Student: One helix of Fumarase D from Shimwellia blattae presents a phenylalanine to the site, its aromatic ring flanked by acidic and oily residues. How does this 89-residue minibinder meet it?

Target: MAEKYVTLSSSEKGGHMDYRNHPLFPEMCRVIGQVVLEIHEFGLAPKSLVIAGMLRTTLAGKQHQLAPETRAAMEMAITLMAPPPDEAP

Starting binder: DEESEEFEARSEKLVKKLKMFLDVAEDLAEEGVDPEDALEFVKQIKKYIKRVLKSKKVIPKEIKRFLEKEFLSRIEKQIEILEKKIQEQ

This is the structural model for those sequences.
Amino acid sequence: MAEKYVTLSSSEKGGHMDYRNHPLFPEMCRVIGQVVLEIHEFGLAPKSLVIAGMLRTTLAGKQHQLAPETRAAMEMAITLMAPPPDEAP
Amino acid sequence: DEESEEFEARSEKLVKKLKMFLDVAEDLAEEGVDPEDALEFVKQIKKYIKRVLKSKKVIPKEIKRFLEKEFLSRIEKQIEILEKKIQEQ
């Protein structure tokens, strides 16, 4: 009975990005990991929403100091960690 | 002297990191996306700041004043905003 739900995996559909094959995947992992460690140093929980918020704040304050690849990786990480709601705000 | 310089550098890093977390918390509260997770984050920051204020470790008077008057005030405002948004769900 429980085995029926395994066949309903939709991760194979083309509705989301394949992060592992993206050219920016290594840089995305680096920036996410850096943020996670910064959060962890304060004993805070590195939830996806917080990681995305930290990345957005960094982009807002340091955009001109960041390499184009790093900015793109941060933007990709934000989308992964906190996908935009349709019209929620 | 070396000990005074180390103390000031550590205190400056603490303030910079807390300012970043507060900026993130305020942005999350304004957006209102996933307000339960945002509220948990703000409460964790509050808990961290209260722990610092109760500590017997030496903290510069300027940092202690910031924590007591500015940072806690900003945090309490964001808690109010987030609790209201959760009630509106």

Tutor: That ring is target F42, and binder L14, K17, L18, F21 and Y48 surround it. The binder's first helix continues across target M54, G53 and L49, while its second meets the loop holding L44, A45 and K47. All structures and binding effects here are computed, and only experiments could confirm them. Each trial is compared with the baseline, the best design so far.

Student: What does F21→G + L28→G do to the binder?

Tutor: Predicted affinity falls sharply, and no reliable bound arrangement emerges. Binder F21 lay against target I39, F42, L44 and M54, and binder L28 against L49. Glycine removes those oily side chains and favors helix less, so both packing and folding may suffer.

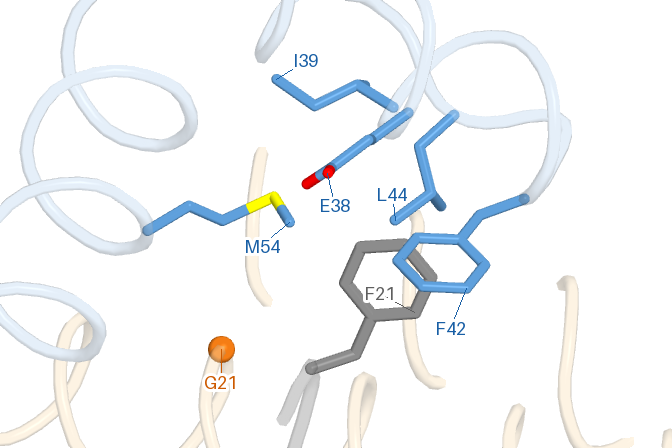
F21→G beside target I39, F42, L44 and M54, with old side chains gray, new ones orange and target residues blue. Only one of the repeated predictions is pictured each time, with dashes for its possible hydrogen bonds; the description keeps to bonds found in a majority of the models.

Student: What about Y48→W + R51→T?

Tutor: This pair is predicted to weaken binding. Tryptophan touches target F42 as tyrosine did, and binder position 51 has no lasting target contact either way. The larger ring might fit less well, but the contacts don't explain the loss.

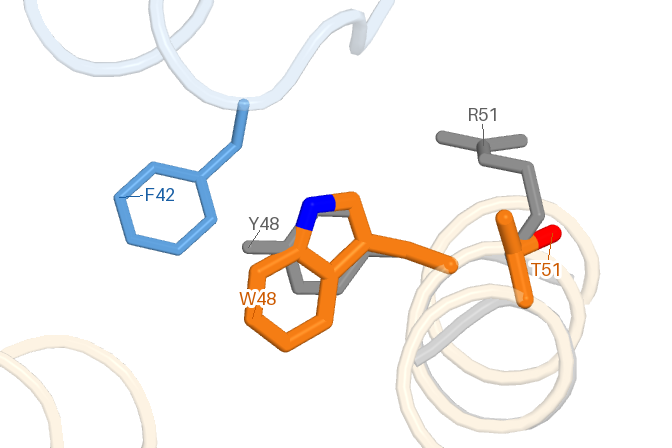
Y48→W + R51→T with target F42.

Student: And L28→Y + E40→P?

Tutor: Predicted affinity drops steeply, with no dependable placement of the binder. Tyrosine puts a bulky ring where leucine met target L49. Proline removes the charge that paired with target K47 and probably distorts the binder's second helix. Either could be responsible.

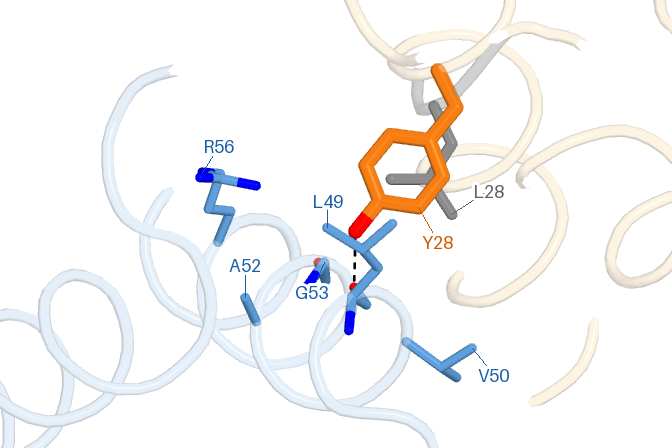
L28→Y near target L49, V50, G53 and R56.

Student: How does F21→N + V24→L + Q44→S + Y48→K fare?

Tutor: It is predicted to weaken binding greatly, leaving the complex uncertain. Polar side chains replace the binder's rings beside target F42, and leucine adds bulk over target G53. Serine is probably too short for glutamine's hydrogen bond to the target A45 backbone. These effects can't be separated.

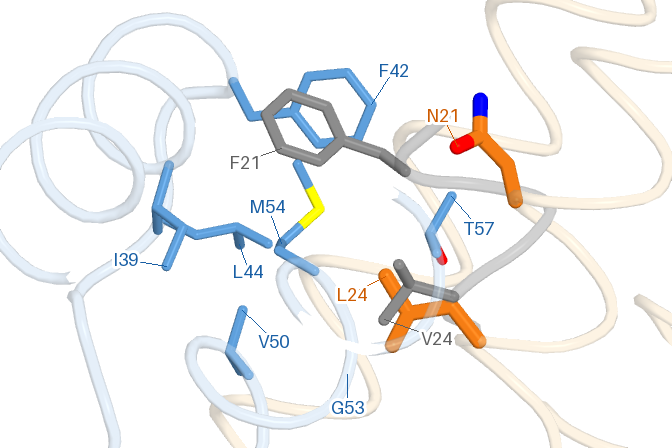
V24→L + F21→N among target F42, L44, G53 and M54.

Student: What happens with M20→F + D23→Q?

Tutor: Predicted affinity rises, making this the baseline. Binder F20 keeps methionine's contacts with target M54 and T57, perhaps covering them better with its flat ring. Q23 reaches T57, which aspartate didn't steadily do. Binder V24 also gains contact with T57 and D27 hydrogen-bonds to it, although F21 loses target I39. The pair seems to settle the helix around that threonine.

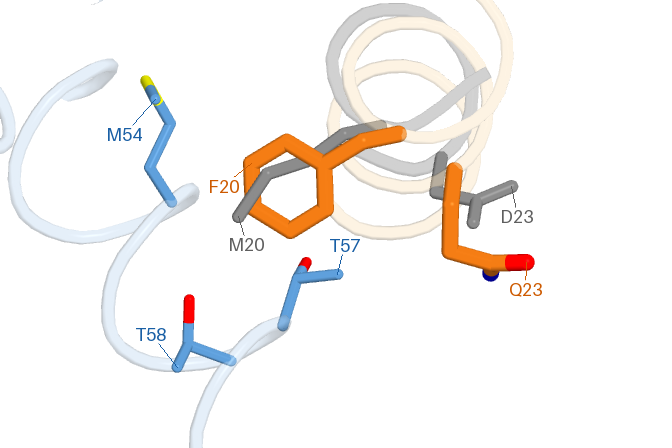
M20→F + D23→Q beside target M54, T57 and T58.

Student: What comes of V33→Q + D37→E?

Tutor: Predicted affinity is essentially unchanged, so the baseline stays. Binder V33 only grazed target L49, whereas glutamine hydrogen-bonds to the target P83 backbone. However, E37 rests against target K47 and L49 without aspartate's salt bridge to K47, and binder F41 loses target L44. Gains and losses may cancel.

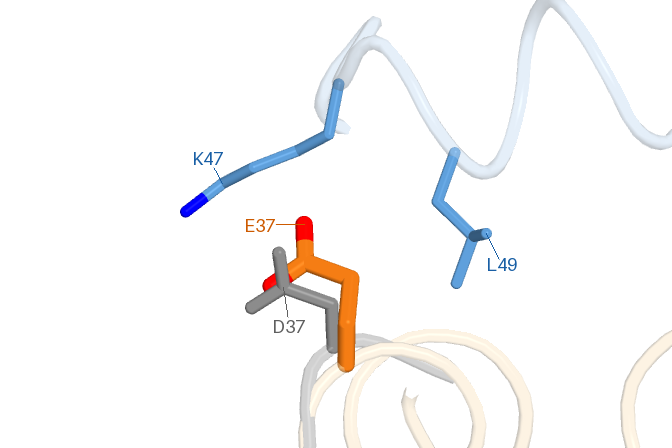
D37→E beside target K47 and L49.

Student: And K17→E + Q23→M?

Tutor: A large fall in predicted affinity follows. Binder position 17 still touches target F42, but its salt bridge to target E41 disappears, and acid facing acid is plausibly repulsive. Methionine keeps the contact with target T57, while binder D27 trades its hydrogen bond there for a salt bridge with target R56.

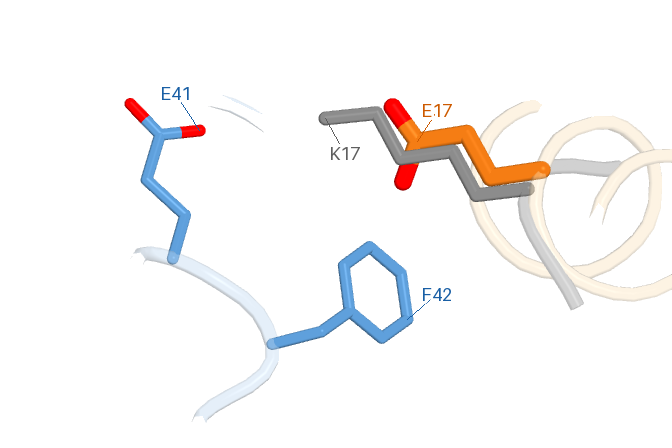
K17→E next to target E41 and F42.

Student: What about L14→M + D27→N + V33→Q + D34→H?

Tutor: Together they are predicted to strengthen binding, and all are carried forward. Binder M14 still meets target F42, N27 keeps the hydrogen bond to T57, and H34 keeps the contact with L49. Q33 now lies against target P85. Shedding aspartate charges beside a largely uncharged surface may help, but no single mutation can be credited.

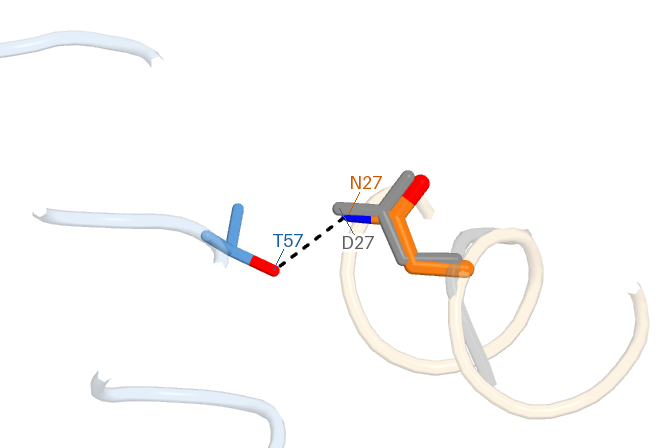
D27→N with target T57.

Student: How about F20→V + V24→I + L28→A + E40→I?

Tutor: Predicted affinity falls a long way. Binder position 20 loses target M54, and Q23, I24 and N27 lose their contacts with T57. A28 still touches target L49, but the salt bridges from binder 40 to K47 and from E31 to R56 vanish. The changed side-chain sizes may unseat the first helix.

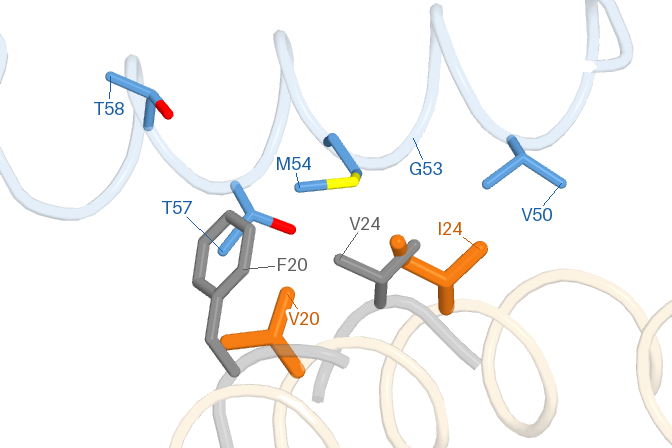
V24→I + F20→V facing target G53, M54 and T57.

Student: What does L18→Y + Q44→L do?

Tutor: It is predicted to weaken binding markedly. Binder Y18 stays against target F42, and Y48 gains a hydrogen bond to that residue's backbone. But leucine at binder 44 cannot make glutamine's hydrogen bond to target A45, and it hardly reaches target L44. That lost anchor is a plausible cause, though tyrosine's bulk could contribute.

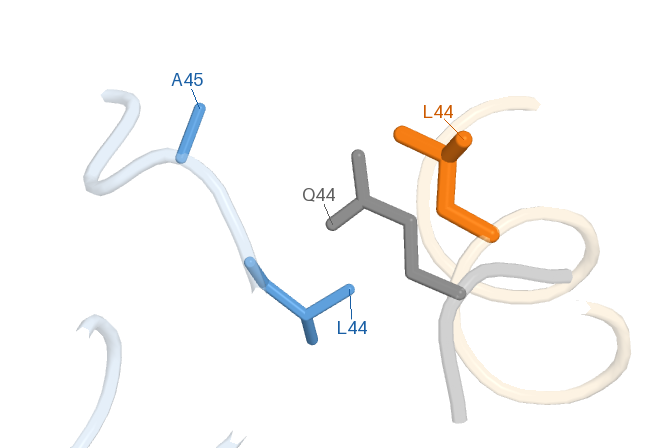
Q44→L beside target L44 and A45.

Student: And V24→L + L28→I + I45→L + R51→V?

Tutor: Predicted affinity falls. Binder L24 keeps target G53 and M54 but loses T57, and I28 still meets L49. Binder 45 shifts from brushing target L44 to touching F42, while 51 loses its faint contact with that ring. Binder Q44 also loses its backbone hydrogen bond, suggesting that even conservative swaps can disturb the fit.

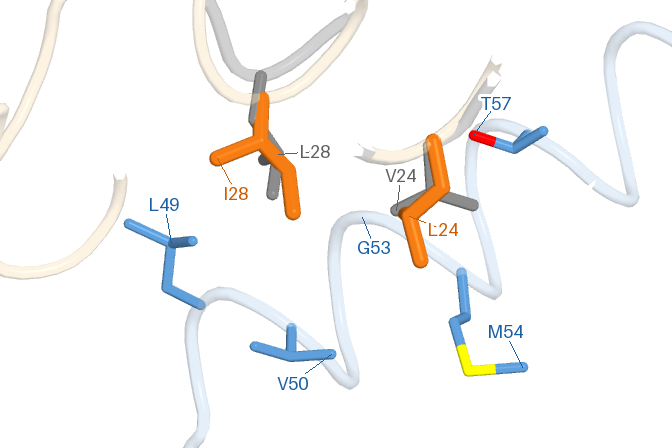
V24→L + L28→I along target L49, G53, M54 and T57.

Student: What is the result of Q44→A + Y48→D?

Tutor: Binding is predicted to weaken substantially. Alanine gives up the hydrogen bond to target A45 and most contact with target L44. Aspartate scarcely reaches target F42, offering a charge where a ring used to sit. The second helix probably loses its hold at both spots.

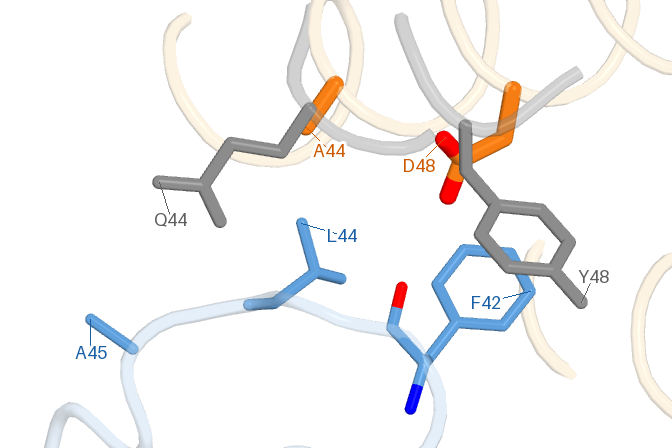
Q44→A + Y48→D near target F42, L44 and A45.

Student: What about L18→E + F21→G + L28→F + Q44→E?

Tutor: Predicted affinity plunges, and the binder has no trustworthy position. Target F42 loses its oily partners at binder 18 and 21. Glutamate at 44 lacks glutamine's hydrogen-bond donor, and phenylalanine may crowd target L49. Any of these could matter.

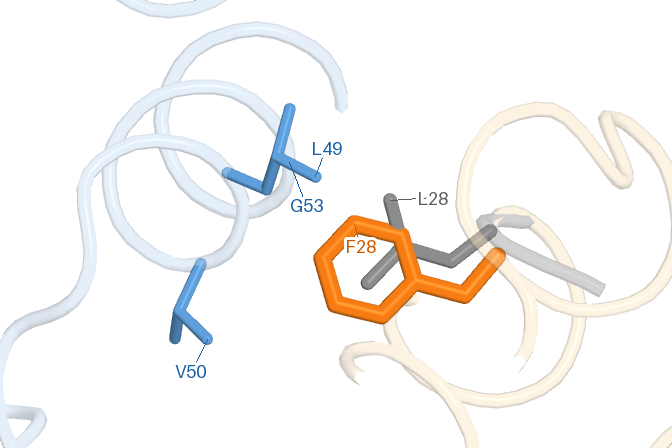
L28→F near target L49, V50 and G53.

Student: How does F20→M + F41→I turn out?

Tutor: The pair is predicted to weaken binding greatly. Methionine still touches target M54 and T57. Binder I41 keeps target V50 and adds K47 and L49, but leaves target L44, which binder I45 picks up. Binder V24 loses T57, and Q44 loses its hydrogen bond to A45. The rings may have held both helices in position.

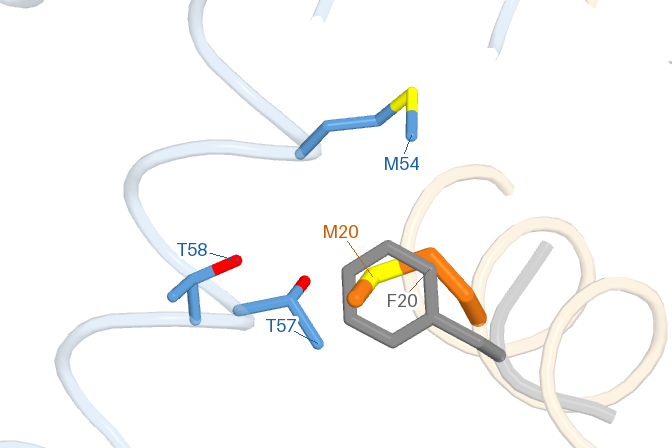
F20→M beside target M54, T57 and T58.

Student: And A38→I + I79→K?

Tutor: Predicted affinity rises, and this becomes the baseline. Binder I38 only skims target L49, as alanine did, and position 79 on the third helix has no steady target contact. Binder L28 gains target G53, while E40 loses its salt bridge to K47. The contacts explain little, so the benefit may arise within the binder.

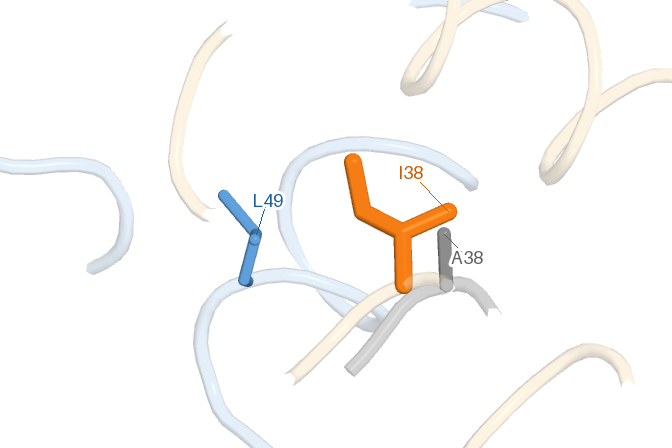
A38→I near target L49.

Student: What follows from K17→Q + I38→Y?

Tutor: Predicted affinity falls heavily. Glutamine still touches target F42 but loses lysine's salt bridge, which in this baseline goes to target E38. Binder Y38 and D37 now lie against target L49, while binder L28 loses both L49 and G53. The missing charge could be responsible, as could tyrosine displacing leucine.

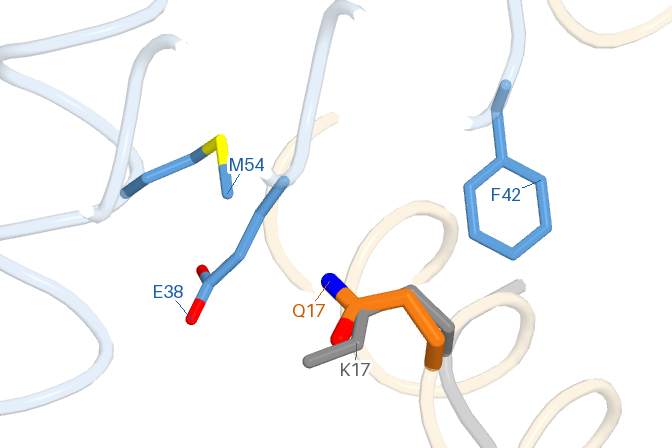
K17→Q among target E38, F42 and M54.

Student: What about Y48→F + K77→R?

Tutor: Predicted affinity holds about level, and the baseline is kept. Phenylalanine meets target F42 as tyrosine did, suggesting that the hydroxyl is dispensable. Binder position 77 makes no lasting target contact with either side chain.

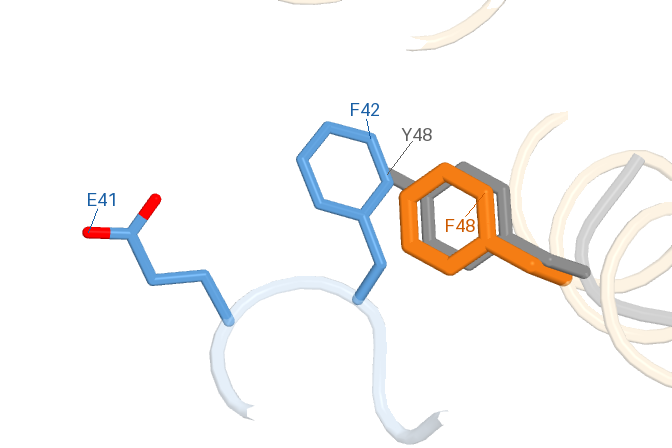
Y48→F beside target E41 and F42.

Student: Which design comes out best overall?

Tutor: The one carrying L14→M + M20→F + D23→Q + D27→N + V33→Q + D34→H + A38→I + I79→K. Its interface is modelled with confidence, and its predicted affinity is far above that of the starting design.

Final binder: DEESEEFEARSEKMVKKLKFFLQVAENLAEEGQHPEDILEFVKQIKKYIKRVLKSKKVIPKEIKRFLEKEFLSRIEKQKEILEKKIQEQ

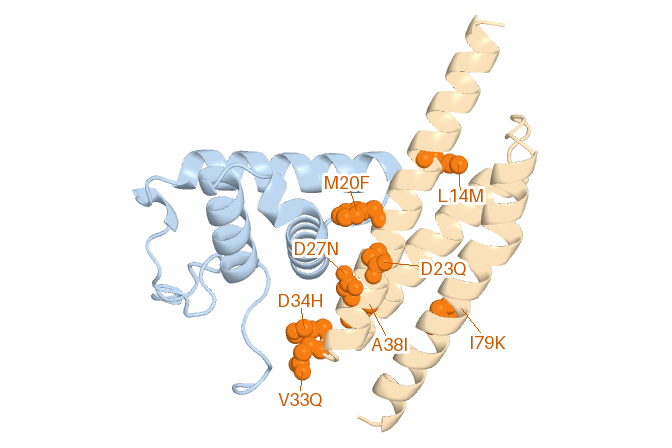
The final complex, with the target pale blue, the binder pale orange and side chains that differ from the start as orange spheres.

Student: So what does this target want from a binder?

Tutor: The predictions favor a hydrophobic surround for target F42: methionine or leucine at binder 14, leucine at 18, phenylalanine at 21, and tyrosine or phenylalanine at 48. Lysine at 17 suits the spot because its hydrocarbon stem can lie on the ring while its charge reaches target E38 or E41.

Along the target's next helix, they favor binder F20 over M54 and T57, compact V24 over G53, L28 against L49, and F41 against V50. Polar contacts complete the fit: binder Q44 to the target A45 backbone, N27 to T57, and E31 to R56. Salt bridges to target K47 appear less necessary.

They disfavor glycine or proline in the binding helices, charged residues in place of the binder's rings, resizing 24 or 28, and losing K17 or Q44. Since every trial combines mutations, these preferences are inferred from patterns and remain uncertain for any one position.